The target was 4-hydroxybenzoyl-CoA thioesterase from Bradyrhizobium.

Target sequence: MTAFSYSRRLNWSECDPGGIVFFPNYAKWAVDGLNEMLQAGGYTPNGKLPDGGTEGIPCVEFNMRFFDAPHLNAMVDHQIVVRRIGKSSFTLCHLFSGDGRSYAEVLDTRVWAVHGERGLRKSALPPEVLAILNTRKDPVSGE

Starting minibinder sequence: MEEIIDEITIESAGPGSVRFSIELNGKKYRLILPRNVSDEELREKLKGRSPKLIEAFFFLKRELAKNQ

The two are predicted to dock like this:
């Protein structure tokens, strides 16, 4: 399908004192998932540019919704679809689930950027990144 | 009573500004902040709020900083 998927075990270091996921780890997992998806498509982000500058993929908008909570050692299924693709930006939808339950949803809007003399500036998505994103675009999200 | 976070959001709110929104126990809390807000300024704006709410707003500030 269009979704990029993999699973992880909720580790002790990722839990709060009550033995359920500590919510900031969903943000870490969203970044990890983006990197996994790009690398599976043959692109390693955050490389150096030919002119000595660096690229970044900063998050500019972010939403997390929590429906249920996995406990320590739960297997968490992570699905990623591309919700929207712009000229310099894209939005990922991350769904976290397991044990027949939905745990959380993360919407993560990122911008392709390069560091120049005057700081960080937007840049068009590289063609190879655009190609990877298009393979994961949800057809029902209106393009 | 346990405090449950239902939703957490970062949105652009114009040049150099962000909107942080947190839904905690069914109530929504929003702040519009300069992107470079200091820890001291944020802590002062959150004076008197619950530890859970303070933690969530500082999480959002850290997420913003990580992507620089």
């Amino acid at each position: 399908m269009t979704a990029f998927s993999y699973s992880r075990r909720l580790n002790w270091s990722e839990c709060d004192p009550g033995g359920i996921v500590f919510f900031p780890n969903y943000a870490k997992w969203a970044v990890d998932g983006l990197n996994e998806m790009l690398q599976a498509g043959g692109y390693t982000p955050n490389g150096k540019l030919p002119d000595g500058g660096t690229e970044g993929i900063p998050c500019v908008e972010f939403n997390m919704r929590f429906f249920d909570a996995p406990h320590l050692n739960a297997m968490v299924d992570h699905q990623i679809v591309v919700r929207r693709i712009g000229k310099s930006s894209f939005t990922l939808c991350h769904l976290f689930s397991g044990d027949g339950r939905s745990y959380a949803e993360v919407l993560d809007t990122r911008v392709w950027a390069v560091h120049g003399e005057r700081g960080l500036r937007k840049s068009a998505l590289p063609p190879e990144v655009l190609a990877i994103l298009n393979t994961r675009k949800d057809p029902v999200s209106g393009e | 009573m346990e405090e449950i976070i239902d939703e957490i959001t970062i949105e652009s709110a114009g040049p150099g500004s962000v909107r942080f929104s947190i839904e905690l126990n069914g109530k929504k809390y929003r702040l519009i902040l300069p992107r470079n807000v200091s820890d001291e300024e944020l802590r002062e704006k959150l004076k008197g709020r619950s530890p859970k709410l303070i933690e969530a707003f500082f999480f959002l500030k850290r997420e913003l900083a990580k992507n620089q």

Every structure and outcome described here came from computed predictions, not from measurements.

## Mutant 1: D6M/E11R/S12N/P15G

On the binder's first strand, D6 made a backbone hydrogen bond with target F66, while E11 and S12 only grazed target V60 and E61. Loop residue P15 had no lasting contact. Against the starting design, this mutant likely won on binding by a wide margin, and it became the parent sequence.

The binder shifted position. M6 kept the backbone bond and packed against target F23 and F66, R11 met target E61, and N12 paired with the backbone of target V60. Methionine plausibly suited the aromatic patch better than a charged aspartate, though no single mutation could be credited.

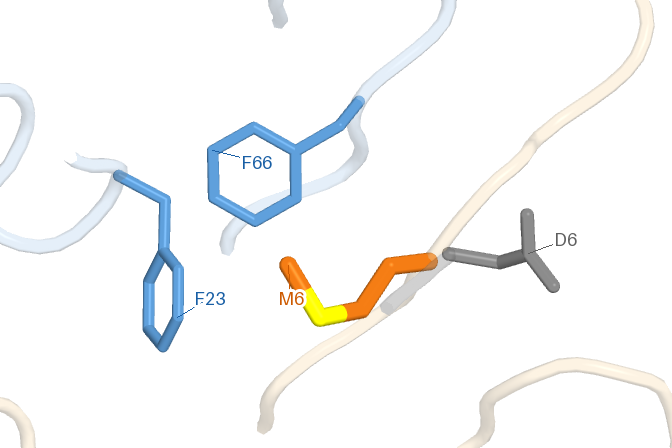
D6M beside target F23 and F66, with the old side chain gray, the new one orange and target residues blue. Only one of the repeated predictions is pictured each time, with dashes for its possible hydrogen bonds; the text goes by what most predictions agree on, which may be fewer bonds.

## Mutant 2: N67S/Q68L

In the binder's tail, N67 hydrogen-bonded to target N35 and the I57 backbone and touched N46; Q68 lay against target P58 and made a backbone hydrogen bond to H115. The computed outcome against the parent sequence was strongly negative for binding.

S67 bonded to the backbone of target C59 instead, and L68 hardly reached the target. Losing the tail's polar network probably outweighed that replacement bond.

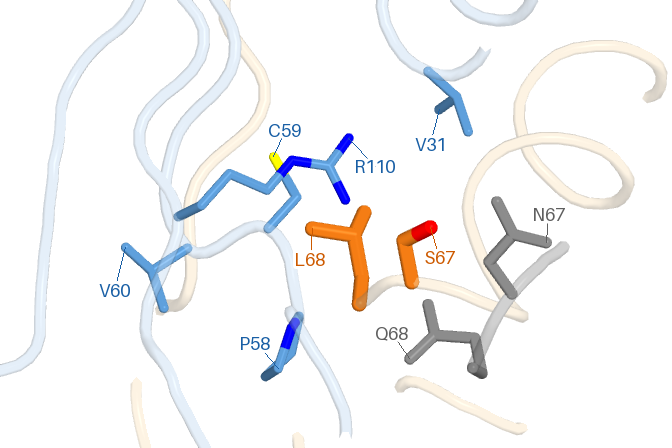
N67S/Q68L near target V31, P58, C59, V60 and R110, with the old binder overlaid on the new pose.

## Mutant 3: E7D/L60V

Binder E7 hydrogen-bonded to target N63 and formed a salt bridge with R65. L60, on the binder's second helix, rested against target P24 and M64. The prediction was that, if tested, E7D/L60V should come out far behind the parent sequence.

D7 kept both polar interactions. V60 traded target M64 for A27, and binder K52 and A56 lost their packing against target F22. The shorter valine may have unsettled the helix, although its effect was not isolated.

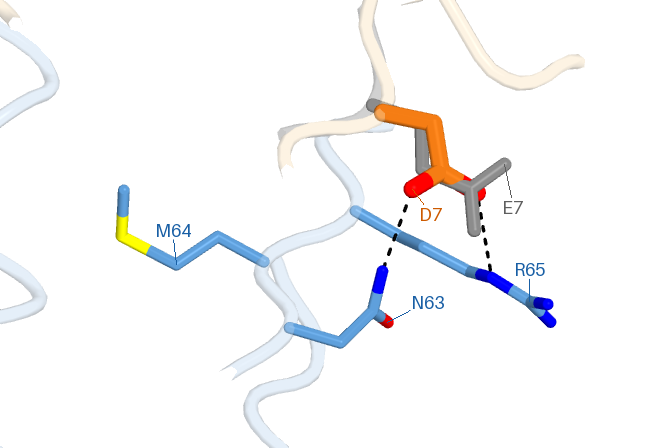
E7D beside target N63, M64 and R65.

## Mutant 4: I10T/L60V

Binder I10 paired with the backbone of target F62, and L60 touched target P24 and M64. Carrying I10T/L60V, the binder was expected to attach much less firmly than the parent sequence.

T10 made no stable contact, and V60 reached only target A27. Two large losses now shared L60V, suggesting that leucine's reach mattered, but each included a second mutation.

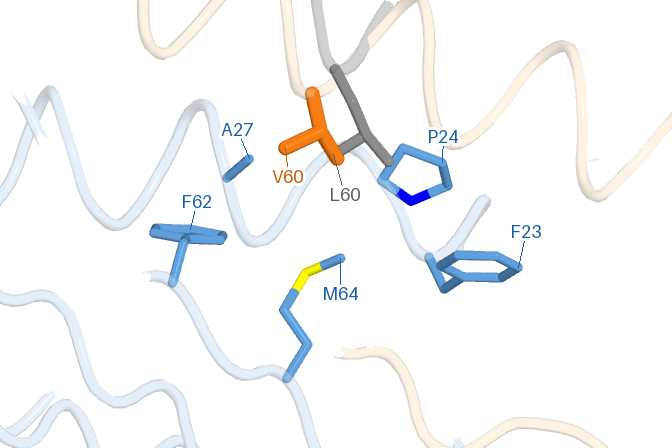
L60V among target F23, P24, A27, F62 and M64.

## Mutant 5: I4P/I8D

I4, in the binder's opening loop, lay against target R65 and F67. Strand residue I8 nestled among target F23, M64 and F66 and paired with the M64 backbone. When I4P/I8D went into the parent sequence, predicted affinity fell.

Neither new residue held a contact, and the binder moved, bringing its V18 and R19 against target C59 through E61. Burying aspartate among hydrophobic side chains is costly, which could explain the rearrangement.

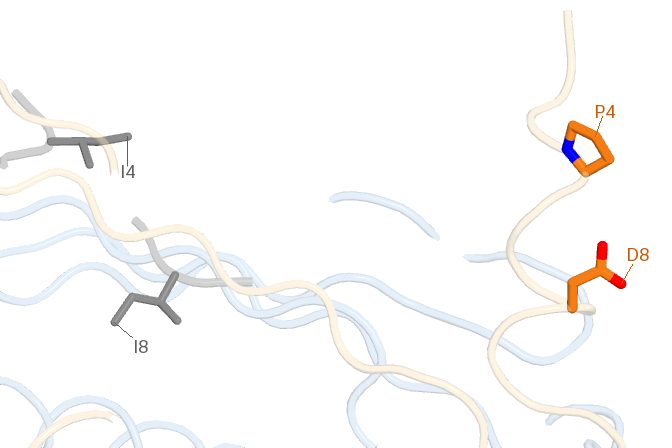
I4P/I8D with the old binder overlaid on the new pose and no target residue near enough to draw.

## Mutant 6: T9V/I10Q/E55H/F59Y

On the binder's strand, T9 hydrogen-bonded to target N63 and I10 to the target F62 backbone. On its helix, E55 touched target F22, and F59 covered target P24, N25 and K28. These substitutions greatly reduced predicted affinity relative to the parent sequence.

The mutant could not be placed reliably on the target, so no contacts were available to explain the loss.

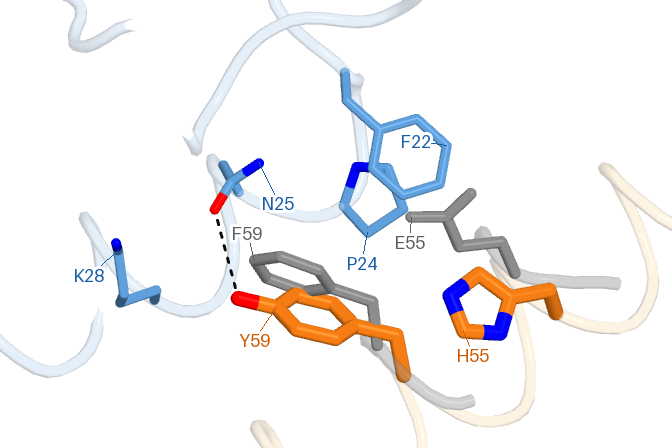
F59Y and E55H with target F22, P24, N25 and K28.

## Mutant 7: I8D/K52S

Binder I8 occupied the patch formed by target F23, M64 and F66, while helix residue K52 formed a salt bridge with target D16 and leaned on F22. Against the parent sequence, I8D/K52S likely lost heavily on binding.

No dependable bound arrangement emerged. Both mutants containing I8D had now fared poorly, consistent with a need for a hydrophobic side chain there. Removing the lysine's charge pairing may have added to the cost.

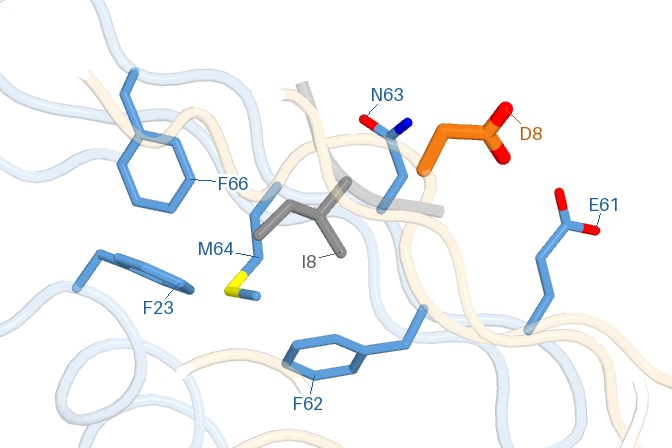
I8D overlaid on the parent's pose, beside target F23, E61, F62, N63, M64 and F66.

## Mutant 8: E3L/E63Y

Binder loop residue E3 only brushed target F66 and F67, whereas helix residue E63 sat against target A27 and K28. Computed against the parent sequence, the outcome was sharply negative for binding.

L3 remained peripheral. Y63 touched target K28 but not A27, and binder N67 lost its backbone bond with target I57. Replacing an acid near a lysine with a bulky ring may have removed a favorable attraction and disturbed the tail.

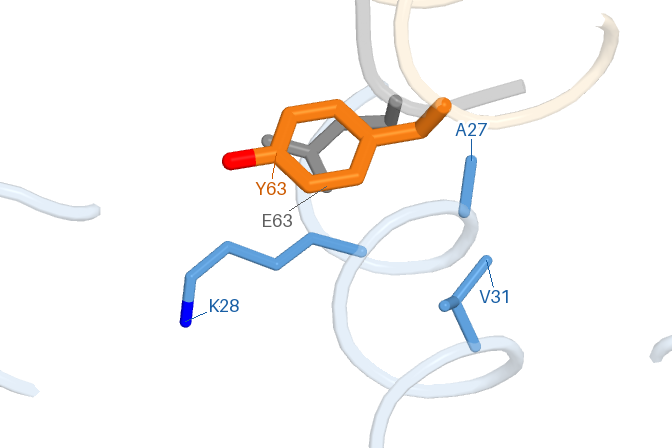
E63Y beside target A27, K28 and V31.

## Mutant 9: I4P/E55A

Binder I4 contacted target R65 and F67, and E55 contacted target F22. If tested, I4P/E55A was expected to come out ahead of the parent sequence, and it became the new parent.

P4 and A55 kept those partners. Binder E2 gained a backbone hydrogen bond to target R65, I5 gained packing against target F66, and N67 gained a backbone bond to target N46, although E7 lost its salt bridge. Proline may have steadied the loop, or alanine may have suited the aromatic neighbor better than glutamate. In hindsight, I8D was the likelier culprit in mutant 5.

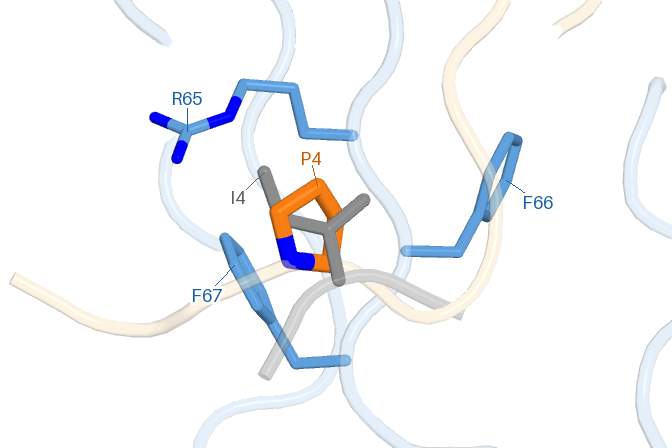
I4P beside target R65, F66 and F67.

## Mutant 10: T9W/I10Y

Binder T9 hydrogen-bonded to target N63, and I10 paired with the backbone of target F62. Carrying T9W/I10Y, the binder was predicted to hold far less firmly than the parent sequence.

W9 lay against target N63 without the hydrogen bond. Y10 kept its backbone pairing and added packing against target C59 and F62. The contacts did not readily explain so large a loss, though giving up two β-branched residues, which favor strands, might have contributed.

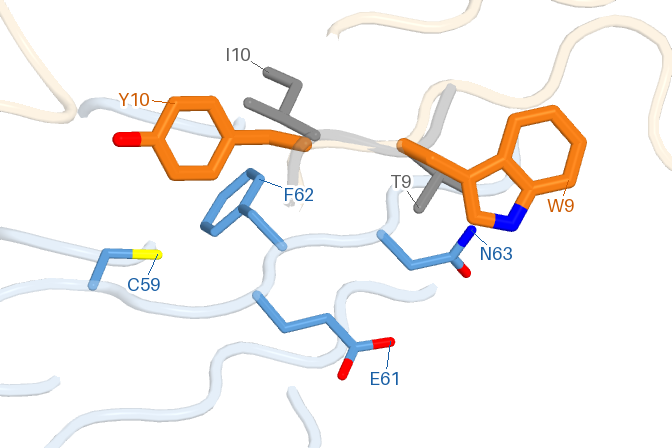
T9W/I10Y with target C59, E61, F62 and N63.

## Mutant 11: E2N/E63D

Binder E2 made a backbone hydrogen bond to target R65 and touched F67, while E63 rested on target K28. With E2N/E63D put into the parent sequence, modelled affinity fell steeply.

N2 only skimmed target F67, and D63 scarcely met target K28. Binder K52 and A55 also lost their packing against target F22, as did L60 against target M64. Both mutations shortened side chains, and E63D preserved charge, so lost reach was a plausible cause.

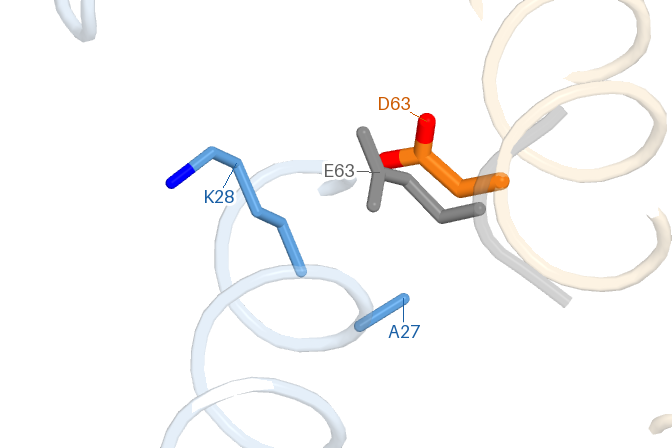
E63D beside target A27 and K28.

## Mutant 12: P4R/R11K

Binder P4 sat against target R65 and F67, and R11 against target E61. The P4R/R11K substitutions reduced computed affinity compared with the parent sequence.

K11 kept its partner, but R4 found none, and neighboring binder residues E2 and I5 lost their backbone bonds to the target. This pointed toward the loop, where arginine may have added flexibility or been repelled by target R65.

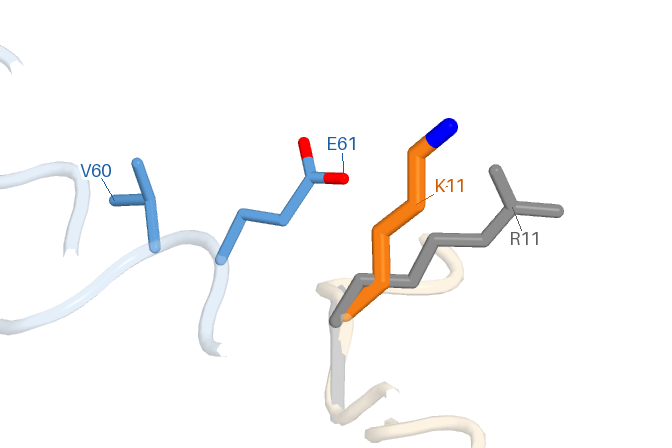
R11K beside target V60 and E61.

## Mutant 13: E2R/N12Y

Binder E2 contacted target R65 and F67, while N12, in this parent, only grazed target V60. Against the parent sequence, E2R/N12Y likely won on binding, and both mutations were carried forward.

R2 kept the earlier contacts and added a hydrogen bond to target S102. Y12 packed against target C59 and V60 and paired with the V60 backbone, while binder R11 formed a salt bridge with target E61. The strand seemed better secured at both ends, though either mutation could have supplied most of the gain.

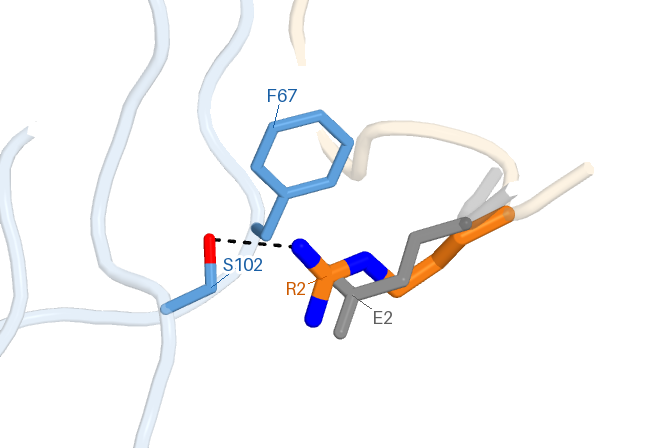
E2R beside target F67 and S102.

## Mutant 14: T9H/L60N/L64K/N67Q

Binder T9 bonded to target N63, helix residues L60 and L64 together covered target P24, M64 and F62, and N67 bonded to target N35, N46 and I57. The computed outcome versus the parent sequence was heavily negative for binding.

The binder settled differently. H9 touched target N63 without a hydrogen bond, and N60, K64 and Q67 had no consistent partners. Making both leucines polar probably removed hydrophobic support, but four simultaneous mutations prevented assigning blame.

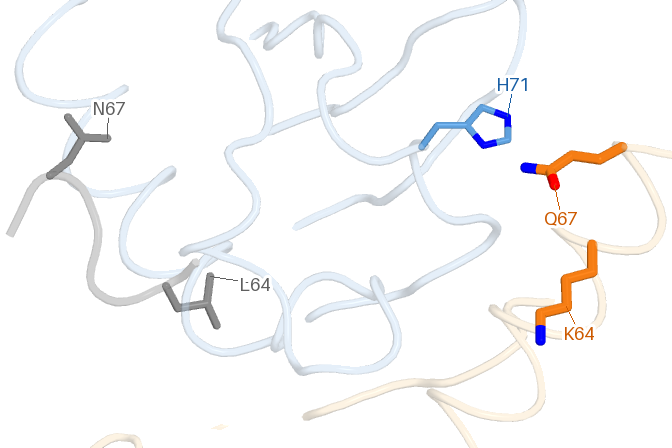
N67Q and L64K near target H71, with the old binder overlaid on the new pose.

## Mutant 15: I8L/K66R

Binder I8 packed among target F23, M64 and F66, and tail residue K66 touched target V31. If tested, I8L/K66R was predicted to finish behind the parent sequence.

L8 kept its packing and backbone bond with target M64 but lost both aromatic partners, and binder L60 lost target M64. R66 retained target V31 and added a salt bridge to D32. Isoleucine's shape apparently mattered as well as its hydrophobicity, and the new charge pair did not compensate.

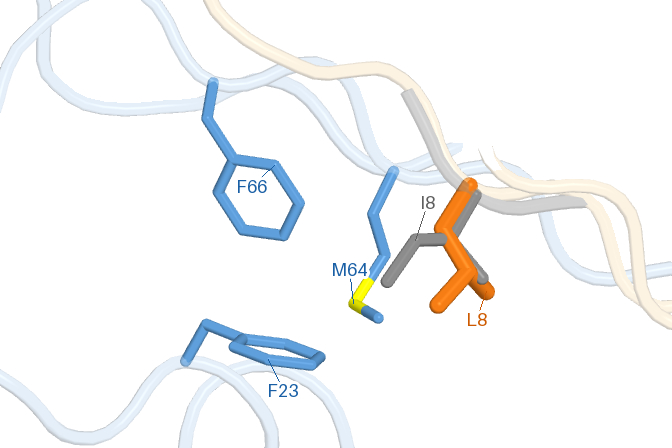
I8L among target F23, M64 and F66.

## Mutant 16: E7Q/F59Y/N67S/Q68E

Binder E7 engaged target N63 and R65, and F59 lay across target F22, P24, N25 and K28. In the tail, N67 bonded to target N35, N46 and I57, and Q68 met target P58 and H115. Carrying these mutations, the binder was expected to attach less firmly than the parent sequence.

Y59 gained a hydrogen bond to target N25, and S67 gained one to target R110 while keeping I57. However, the bonds from these four positions to target N63, N35, N46 and H115 disappeared. As in mutant 2, a weakened tail network was a possible cause.

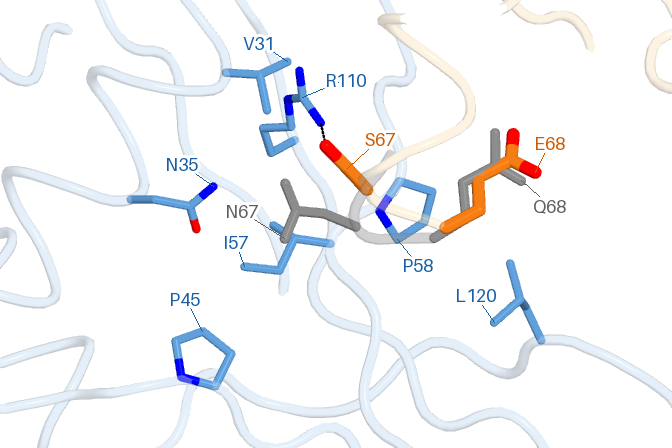
N67S and Q68E among target V31, N35, P45, I57, P58, R110 and L120.

## Mutant 17: A56G/L64F

On the binder's helix, A56 fitted against target F22, F23 and P24, and L64 against target F62. When A56G/L64F entered the parent sequence, predicted affinity dropped.

G56 made only glancing contact. F64 added target A27 and C59, but binder K66 lost target V31 and N67 lost its bond to target N35. Glycine may have loosened the helix and its packing, or the larger ring may have displaced the tail.

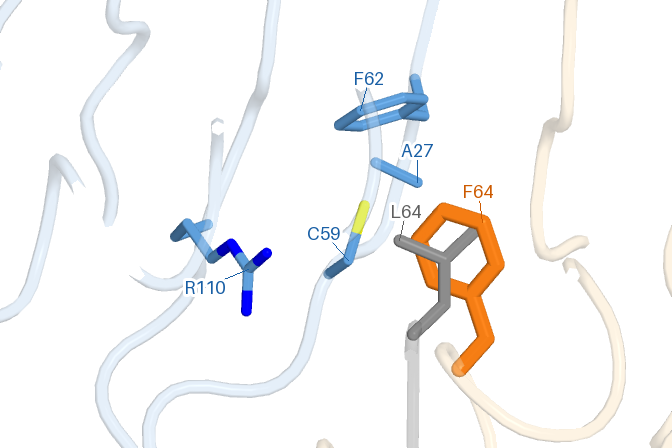
L64F beside target A27, C59, F62 and R110.

## What this target wants from a binder

Mutant 13 was the best design overall, predicted to bind far better than the start through a confidently modelled interface. It carried E2R/I4P/D6M/E11R/S12Y/P15G/E55A.

Final sequence: MREPIMEITIRYAGGGSVRFSIELNGKKYRLILPRNVSDEELREKLKGRSPKLIAAFFFLKRELAKNQ

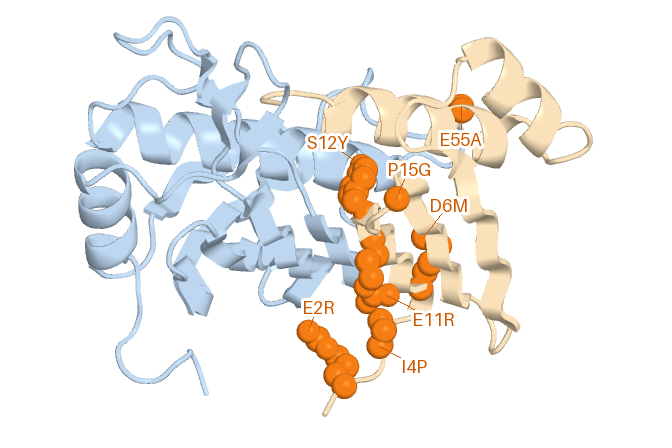
The final complex, with the target pale blue, the binder pale orange and side chains that differ from the start as orange spheres.

The predictions favored a binder strand paired with the backbones of target V60, F62, M64 and F66. Binder M6 and I8 supplied hydrophobic side chains for target F23 and F66, while E7, T9 and R11 offered polar partners for target N63 and E61. At the ends, the favored binder had a long hydrogen-bonding R2, a rigid P4 and an aromatic Y12.

On the binder's second helix, they favored small alanines at 55 and 56 and larger hydrophobic residues at F59, L60 and L64, with K52 near target D16 and E63 near target K28. In the binder's tail, N67 and Q68 maintained a network of hydrogen bonds.

The predictions disfavored binders with aspartate or leucine at position 8, bulky rings at both 9 and 10, shorter side chains at 60 or 63, or a replacement for N67. Because mutations always came in groups, these preferences remained inferences, but new contacts often failed to make up for disturbing the established ones.